# Reading an antibody interface, change by change

The surface this antibody Fv covers is mostly helical. It combines a nonpolar strip near the target's N-terminus, several lysines, two tyrosines and the C-terminal end of the chain. The target is a DUF2624 domain-containing protein from Bacillaceae.

Target sequence: MKIVQQIVNKKVNNITPKELLKYSKQYNIPITDQQAHTLVSVIRQQPVNIYNLEERRNLIKQIAQVTDRETARRVNELFQQLM

Starting design: VH: QVQLQQSGAELVRAGSSVKMSCKASGYTFTNSFMNWVKQRPGQGLEWIGYILNNTPFRSYNEKFKGKTTLTVDRSSSTAYMQLRSLTSEDAAVYFCARVDYNEDSDADELQMSWGQGTTLTVSS VL: DIQMTQTTSSLSASLGDRVTISCRASQDVEDLVNWYQQKPDGTVKLLIYYASNLASGVPSRFSGSGSGTDYSLTISNLEHEDIATYFCQQFDVFEHTFGGGTKLEIK

Computed backbone of the complex, before any changes:
């Protein structure tokens, strides 16, 4: 198991709403407080391995549903930079 | 084993900028995190930020975001850190520290190398 | 932000002793803790990564342990070369935080 993949997946699956708001601002992917809480709830119910293409696509689809397509595109771009 | 060679000591006037380098040599994986760390005299280590060598991804300690710019020249395997608007608080030793990892293997391999440090002195 | 606290700033021990250096995180850091050695000449190296993995080339008398908020570095059979300052560090994708350091002196 690749240790770097474990580190990235742990952060994604355990992110808090406060952290999500902080990093969304830092990386210019603005979301609302309500959207942050909703996204965290989604992730907690279906933990993801972002290195699995099908699981990543499903998460990006859910992000688009909670926010919008441009936000989801920017998140996907960030994930790809971490890969 | 990757070796990191940092640029030489700097004496720079307050208010100006400085750019220091960290050159990697030896075997390198394509995937790496190049970190920068500050240590003021008699003080502990303070993380500045890192670059992923192969992507635009950067992460900065918020305290340093307006102070520093991290860049990389992949053709020369050299990372750079620029500090702007220097004050006496910026006088320190600055380290680069590189984490290399192997994506092509099932083995959990992680290698870390530290540069020798670059001493920055700020004059008035 | 996550804080990493090393409450012992210095300690003194004899050759051959076993010492434990402690590090406490302000929140659960899920074993994402490294330990570093800084020699008196200023050189730094990684000793332990991911709480308990021994880094390449590090003597087996070094070990790491802990979970949640409490982490430790243990040095068995102290040698003169172990005179150094030891730092813990929490890390994740976005943020890295060092502890304040523990200076080890040998009588």
């Amino acid at each position: 198991m690749k240790i770097v993949q474990q580190i990235v997946n742990k952060k994604v699956n355990n992110i808090t709403p406060k952290e999500l708001l902080k990093y969304s601002k830092q990386y210019n992917i603005p979301i609302t407080d309500q959207q942050a809480h909703t996204l965290v709830s989604v992730i907690r119910q279906q933990p993801v391995n972002i290195y699995n293409l099908e699981e990543r696509r499903n998460l990006i689809k859910q992000i688009a549903q909670v926010t919008d397509r441009e936000t989801a595109r920017r998140v996907n771009e960030l994930f790809q930079q971490l890969m | 084993q990757v070796q990191l060679q940092q640029s030489g000591a700097e004496l720079v006037r307050a208010g100006s900028s400085v750019k220091m380098s960290c050159k990697a040599s030896g075997y390198t994986f394509t995937n790496s995190f190049m970190n920068w760390v500050k240590q003021r005299p008699g003080q502990g280590l303070e993380w500045i930020g890192y670059i992923l060598n192969n992507t635009p991804f950067r992460s900065y300690n918020e305290k340093f975001k307006g102070k520093t710019t991290l860049t990389v020249d992949r053709s020369s395997s050299t990372a750079y850190m620029q500090l702007r608007s220097l004050t006496s608080e910026d006088a320190a030793v600055y380290f680069c520290a590189r984490v290399d990892y192997n994506e092509d293997s099932d083995a959990d391999e992680l290698q870390m190398s530290w540069g020798q440090g670059t001493t920055l002195t700020v004059s008035s | 932000d996550i804080q990493m606290t090393q409450t012992t700033s210095s300690l003194s021990a004899s050759l051959g002793d076993r010492v434990t250096i402690s590090c406490r995180a302000s929140q659960d850091v899920e074993d994402l803790v490294n330990w570093y050695q800084q020699k008196p000449d200023g050189t730094v190296k990684l000793l332990i990564y991911y709480a308990s993995n021994l880094a390449s080339g590090v003597p087996s008398r070094f070990s790491g342990s802990g979970s949640g908020t409490d982490y430790s570095l243990t040095i068995s059979n102290l040698e003169h070369e172990d005179i150094a300052t030891y730092f813990c560090q929490q890390f994740d994708v976005f943020e890295h935080t060092f502890g304040g350091g523990t200076k080890l002196e040998i009588k």

All structures and binding effects here come from computation, and none is measured. Numbering runs sequentially along each chain rather than following an antibody scheme. Each design is compared with the parent sequence, meaning the best one so far.

## 1. Three positions along the nonpolar strip

What follows from heavy-chain Y101F with light-chain L32F/V93I? Heavy-chain Tyr101 rests on target Val4. Light-chain Leu32 grazes target Ile7, while light-chain Val93 meets target Ile7, Val8, Lys11 and Leu82.

Predicted binding is improved, and this becomes the parent sequence. Phe101 adds target Ile3, Phe32 covers target Ile3, Ile7 and Lys10, and Ile93 keeps the valine's partners. Fuller nonpolar coverage probably outweighs the contacts lost at target Gln81 and Leu82, though no single change can be credited.

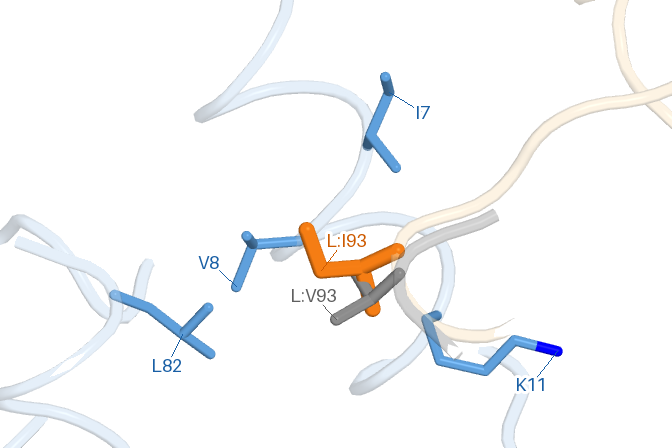
Light-chain V93I is shown with the old side chain gray, the new one orange, and target Ile7, Val8, Lys11 and Leu82 blue. Dashes in these pictures mark polar contacts in a single prediction; a bond that most other predictions lack is treated as absent in the text.

## 2. A proline and two charges

How does heavy-chain P56L/R58V with light-chain E30Y fare? Pro56 lies against target Gln81, the Arg58 backbone hydrogen-bonds to target Tyr27, and Glu30 touches target Lys10.

Predicted binding is sharply reduced, and the pose shifts. Leu56 has no stable partner, Val58 only brushes target Tyr27, and Tyr30 meets target Asn14. Light-chain positions 93–95 also lose contacts, so altering the heavy-chain loop may unsettle the wider fit.

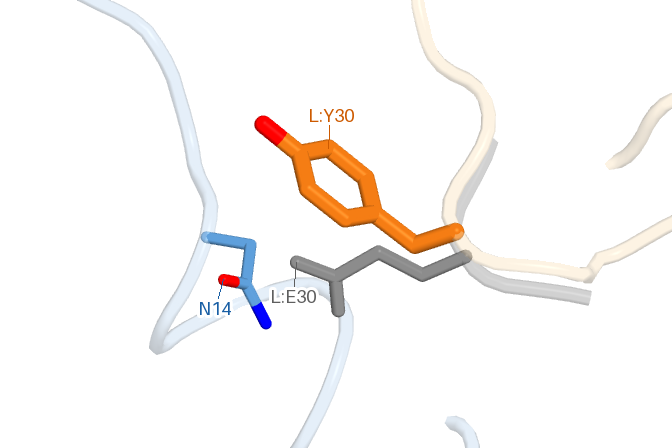
Light-chain E30Y appears beside target Asn14, with the old binder laid onto the new pose.

## 3. An amide and two rings

What about heavy-chain S59Q with light-chain Y50F/D92W? Ser59 skims target Tyr27, Tyr50 contacts target Ile3, and Asp92 forms a salt bridge with target Lys11.

The changes are predicted to weaken binding greatly, and no reliable pose emerges. Trading a charge partner for a bulky indole is one plausible cause.

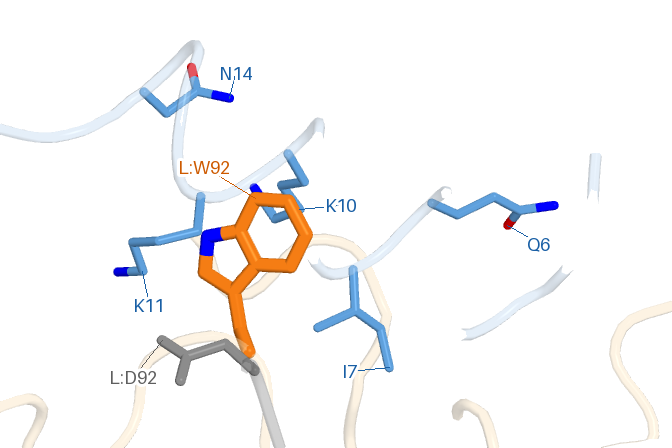
Light-chain D92W is overlaid on the parent's pose near target Ile7, Lys10, Lys11 and Asn14.

## 4. Neighbours in CDR-H2

Which way does heavy-chain N54R/T55S move the prediction? Asn54 has no steady partner, and Thr55 only just reaches target Gln81.

Predicted binding is reduced. Ser55 nestles against target Gln81 and hydrogen-bonds to its backbone, while Arg54 finds no lasting contact. These contacts do not explain the loss.

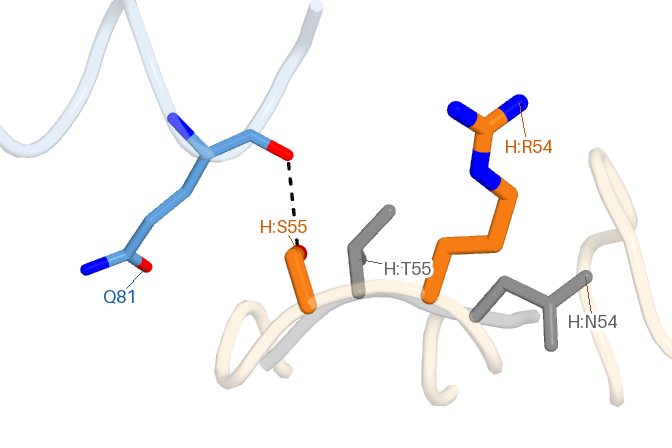
Heavy-chain N54R/T55S is shown with target Gln81.

## 5. Branched side chains

How does the same loop respond to heavy-chain T55I/R58I/S59V? Thr55 and Ser59 lightly touch target Gln81 and Tyr27, respectively, and Arg58 bonds to that tyrosine through its backbone.

Predicted binding falls steeply, leaving no dependable pose. Three nonpolar, β-branched residues may disfavor the loop shape that presents this backbone.

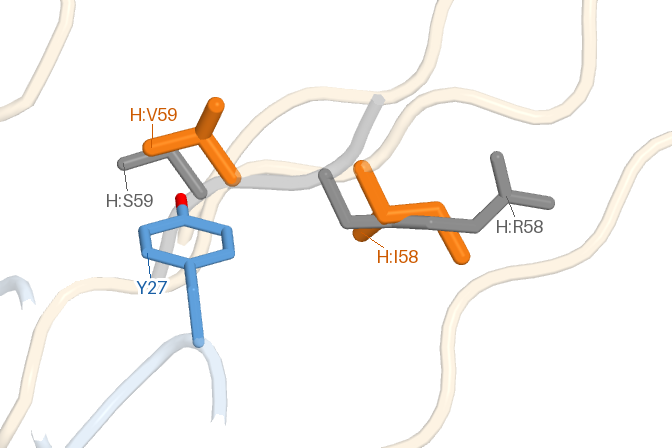
Heavy-chain R58I/S59V is placed on the parent's pose beside target Tyr27.

## 6. Two tyrosines and an isoleucine

What comes of heavy-chain F57Y/E103Y with light-chain D92I? Phe57 sits among target Tyr27, Leu78, Gln81 and Leu82. Glu103 contacts target Lys2, and Asp92 pairs with target Lys11.

The set is predicted to weaken binding severely, and its placement is uncertain. Losing the salt bridge could matter, as could putting a hydroxyl into a largely nonpolar site.

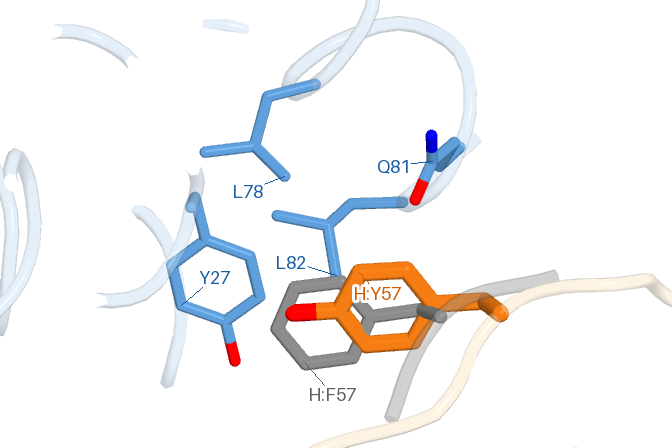
Heavy-chain F57Y is overlaid on the parent's pose among target Tyr27, Leu78, Gln81 and Leu82.

## 7. A shorter acid and a larger ring

What is the effect of heavy-chain E103D with light-chain F94W? Glu103 leans on target Lys2, and Phe94 on target Lys11, Tyr23 and Tyr27.

Predicted binding is much reduced. Asp103 hydrogen-bonds to the backbone of target Met1, and Trp94 keeps the same partners. Light-chain Ile93 loses target Ile7, so the larger ring may displace its neighbour.

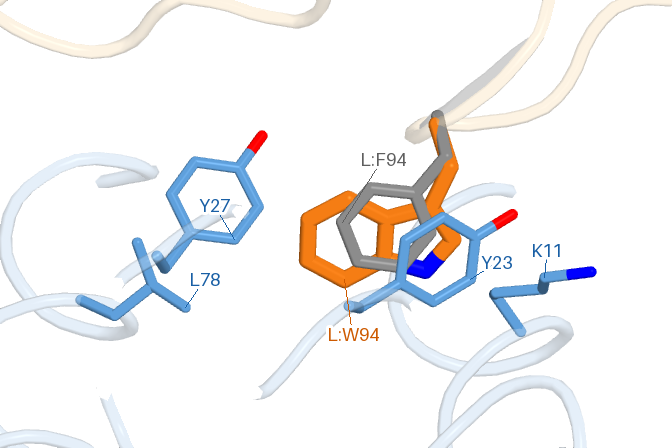
Light-chain F94W is shown among target Lys11, Tyr23, Tyr27 and Leu78.

## 8. Three central contacts

Where does heavy-chain F57S with light-chain F32I/D92V lead? Phe57 occupies the site between target Tyr27 and Leu82, Phe32 spans target Ile3, Ile7 and Lys10, and Asp92 pairs with target Lys11.

Predicted binding drops heavily, with no trustworthy pose. Removing two rings and a salt bridge probably leaves too little to anchor the complex.

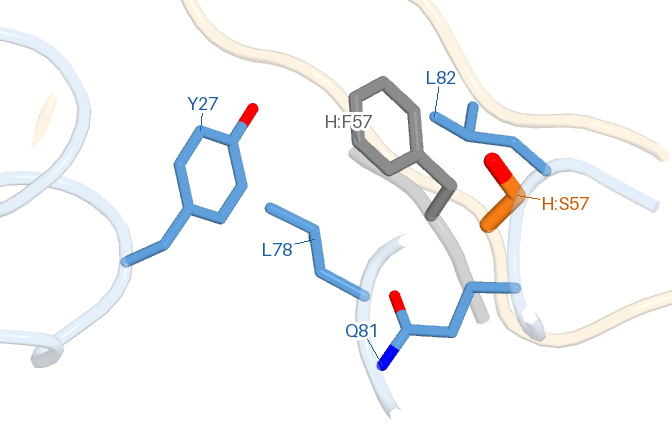
Heavy-chain F57S is placed on the parent's pose near target Tyr27, Leu78, Gln81 and Leu82.

## 9. Two acids in CDR-L1

What happens with light-chain E30F/D31G? Glu30 lies against target Lys10, while Asp31 has no consistent contact.

The pair is predicted to strengthen binding and is carried into the parent sequence. Phe30 covers target Lys10 and Asn14, and Gly31 has no steady partner. Light-chain Gln27 gains a hydrogen bond to target Glu19, although light-chain Asp92 now sits near that like charge. The ring may suit the lysine's hydrocarbon stem, and glycine may help the loop adjust.

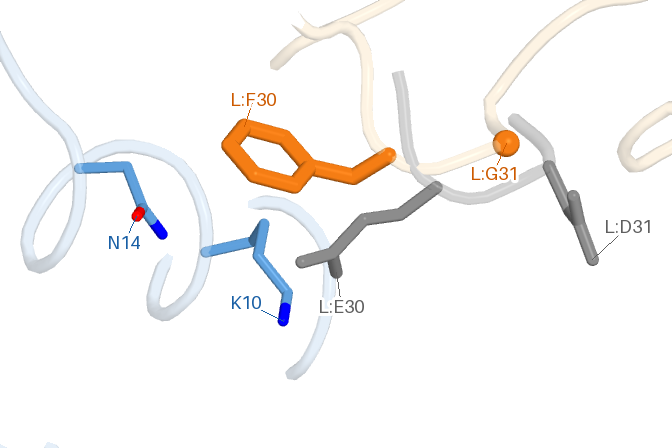
Light-chain E30F/D31G appears with target Lys10 and Asn14.

## 10. Similar side chains

How does heavy-chain T55S/R58K with light-chain V29I compare? Thr55 grazes target Gln81, the Arg58 backbone bonds to target Tyr27, and Val29 has no stable partner.

Predicted binding is essentially unchanged, so the parent sequence stays. Ser55 again bonds to target Gln81, Lys58 preserves the backbone bond, and Ile29 remains uninvolved. Light-chain Phe32 gains target Gln6 as light-chain Ile93 loses target Leu82, so the effects may cancel.

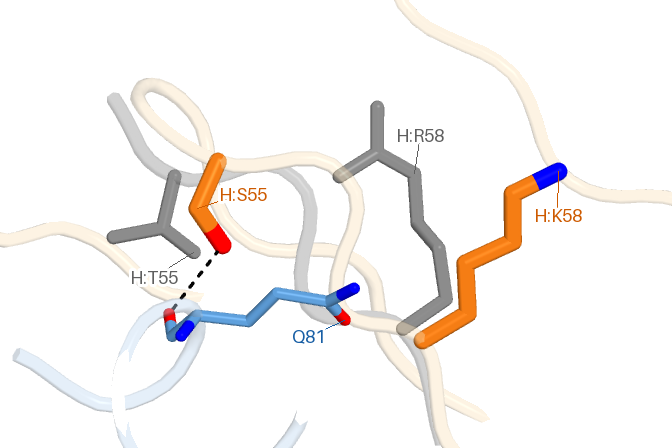
Heavy-chain T55S/R58K is shown with target Gln81.

## 11. CDR-H1 and CDR-L3

What does heavy-chain N31R/F33I with light-chain I93L do? Asn31 touches target Val4, Phe33 touches target Val4 and Ile7, and Ile93 meets target Val8, Lys11 and Leu82.

Predicted binding is improved, making this the new parent sequence. Arg31 hydrogen-bonds to the backbone of target Met83, Ile33 has no steady contact, and Leu93 keeps all three partners. Heavy-chain Thr55 and Phe57 add contacts with target Gln81. A firmer hold on the target's C-terminus may explain the gain, but the changes are not tested separately.

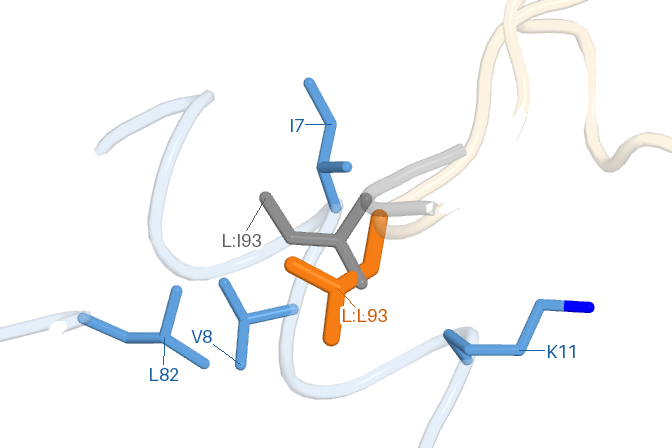
Light-chain I93L is shown among target Ile7, Val8, Lys11 and Leu82.

## 12. Lysine, valine and serine

What results from heavy-chain R31K/P56V with light-chain D92S? Arg31 bonds to target Met83, and Pro56 rests on target Gln81. Asp92 pairs with target Lys11 but lies close to target Glu19.

Predicted binding is greatly reduced, and no convincing pose is found. Any relief from charge repulsion may be outweighed by losing the salt bridge, the proline's rigidity or the arginine's reach.

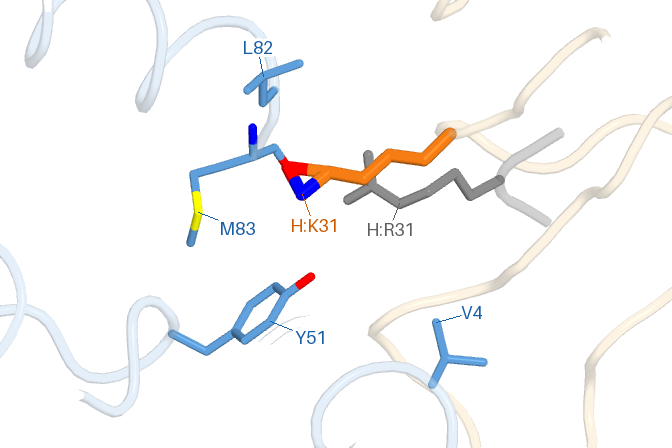
Heavy-chain R31K appears near target Val4, Tyr51, Leu82 and Met83.

## 13. Two earlier residues and a hydroxyl

How does heavy-chain R31N with light-chain F30Y/L93I perform? Arg31 reaches target Met83, Phe30 covers target Lys10 and Asn14, and Leu93 contacts target Val8, Lys11 and Leu82.

This is predicted to weaken binding substantially. Tyr30 adds a hydrogen bond to target Asn14, but Asn31 touches target Met1 instead of Met83, and Ile93 lacks target Leu82. The looser C-terminal hold may be responsible. Both restored residues served in earlier parents, though with heavy-chain Phe33 present.

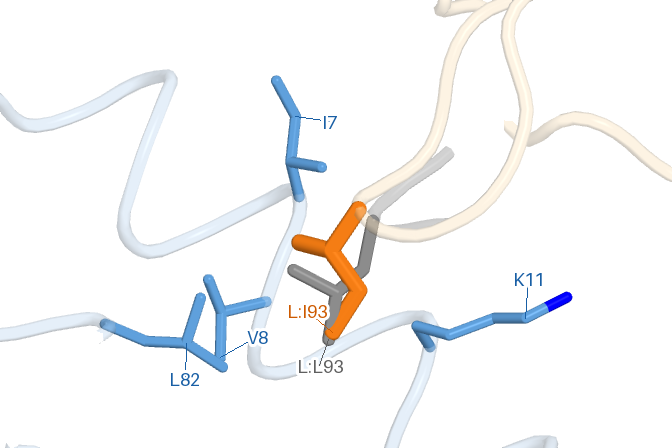
Light-chain L93I is shown with target Ile7, Val8, Lys11 and Leu82.

## 14. Valine, methionine and lysine

What should we expect from heavy-chain R31V/F57M with light-chain Y50K? Arg31 bonds to target Met83, Phe57 contacts target Tyr27, Leu78, Gln81 and Leu82, and Tyr50 rests on target Ile3.

Predicted binding is far weaker, and the pose is unresolved. Valine cannot make arginine's side-chain bond, and flexible methionine may fill the ring's site poorly.

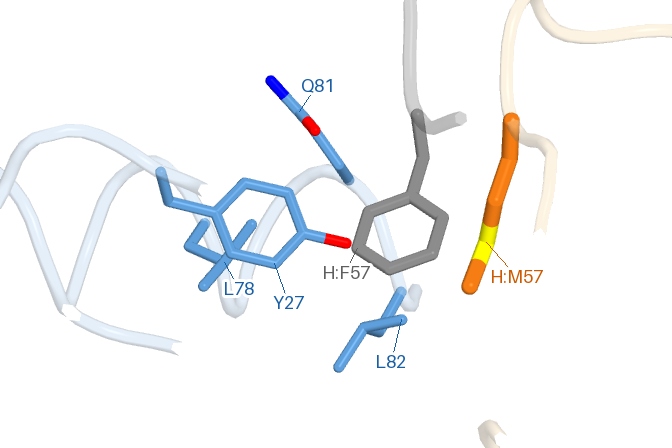
Heavy-chain F57M is overlaid near target Tyr27, Leu78, Gln81 and Leu82.

## 15. Glycine, alanine and glutamine

What follows heavy-chain R31G/L52A with light-chain F91Q? Arg31 holds target Met83, Leu52 skims target Gln81 and Leu82, and Phe91 lies on target Ile7.

Predicted binding is strongly reduced, with no reliable placement. The likely costs are a missing hydrogen bond and less nonpolar cover for target Ile7.

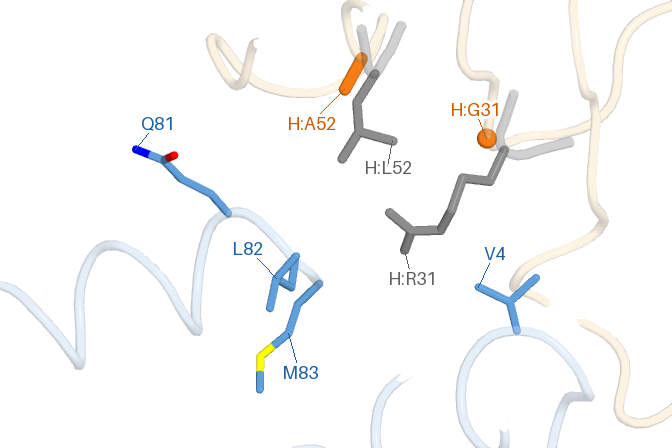
Heavy-chain R31G/L52A appears with target Val4, Gln81, Leu82 and Met83.

## 16. Two glutamines

How does heavy-chain E103Q with light-chain Y50Q turn out? The Glu103 backbone bonds to target Lys2, and Tyr50 contacts target Ile3.

Predicted binding stays about level, and the parent sequence is kept. Gln103 has no steady contact, while Gln50 retains target Ile3 and hydrogen-bonds to target Gln6. One bond may offset the other.

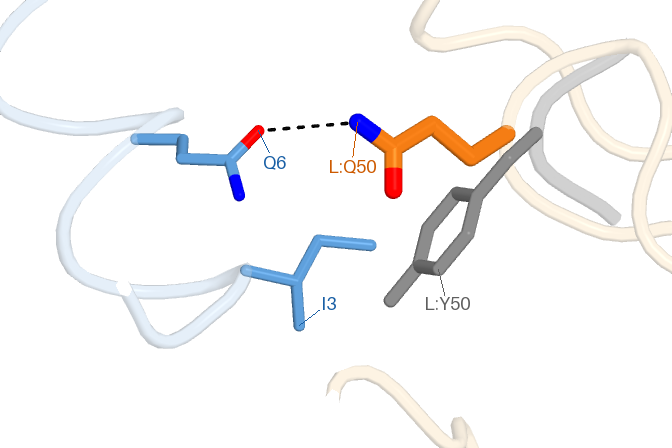
Light-chain Y50Q is shown beside target Ile3 and Gln6.

## 17. Nonpolar replacements

What about heavy-chain R31M/F101L/D108W? Arg31 bonds to target Met83, Phe101 covers target Ile3 and Val4, and Asp108 brushes target Met1, Ile3 and Gln6.

The trio is predicted to weaken binding drastically, and no credible pose results. Methionine lacks arginine's hydrogen-bond donors, and tryptophan may crowd the target's N-terminus.

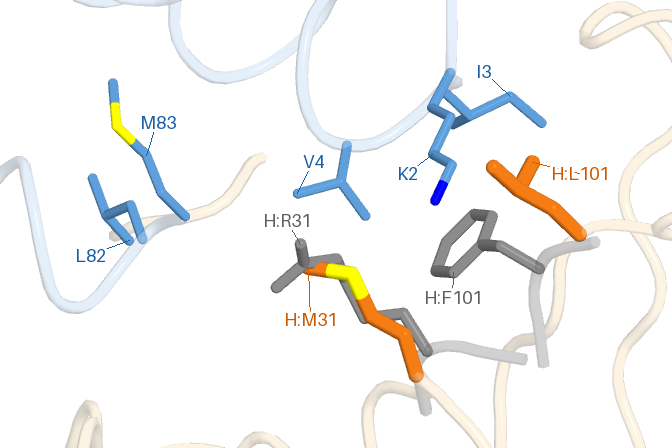
Heavy-chain R31M/F101L appears near target Lys2, Ile3, Val4, Leu82 and Met83.

## 18. An aspartate in, an aspartate out

What does heavy-chain P56D/D104I bring? Pro56 sits against target Gln81, and Asp104 grazes target Lys2.

Predicted binding is much reduced. Neither new residue has a lasting contact, and heavy-chain Thr55 loses its bond to the target Gln81 backbone. Proline may be what holds this loop in position.

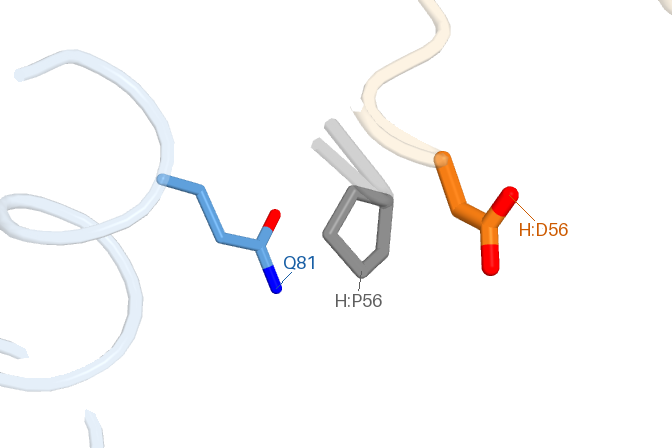
Heavy-chain P56D is shown beside target Gln81.

## What this target wants

Design 11 is the best overall, with a confidently modelled interface and far better predicted binding than the start. It carries heavy-chain N31R/F33I/Y101F and light-chain E30F/D31G/L32F/V93L.

Final design: VH: QVQLQQSGAELVRAGSSVKMSCKASGYTFTRSIMNWVKQRPGQGLEWIGYILNNTPFRSYNEKFKGKTTLTVDRSSSTAYMQLRSLTSEDAAVYFCARVDFNEDSDADELQMSWGQGTTLTVSS VL: DIQMTQTTSSLSASLGDRVTISCRASQDVFGFVNWYQQKPDGTVKLLIYYASNLASGVPSRFSGSGSGTDYSLTISNLEHEDIATYFCQQFDLFEHTFGGGTKLEIK

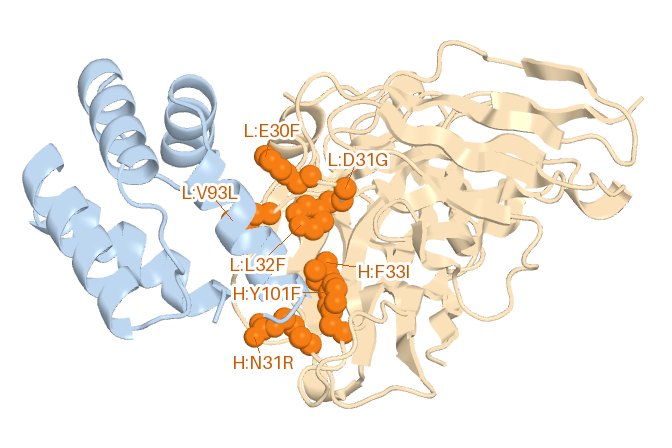
The final complex shows the target in pale blue, the binder in pale orange, and side chains that differ from the start as orange spheres.

Because changes always come in groups, preferences at single positions are inferences. The predictions favor phenylalanines along the target's first helix: heavy-chain 101 over target Ile3 and Val4, light-chain 32 and 91 over target Ile7, and light-chain 30 over target Lys10. Light-chain Leu93 links target Val8 to Leu82, while heavy-chain Phe57 and light-chain Phe94 flank target Tyr27.

Among polar contacts, they favor light-chain Asp92 against target Lys11, light-chain Glu95 against target Lys22, and heavy-chain Arg31 reaching the target Met83 backbone. Heavy-chain 55, 58 and 103 and light-chain 50 tolerate some polar alternatives.

They argue against replacing heavy-chain Arg31, Pro56 or Phe57, or light-chain Asp92, since every design that does so has much weaker predicted binding. They also discourage loading CDR-H2 with nonpolar branched residues, or adding a hydrogen bond at the expense of central packing.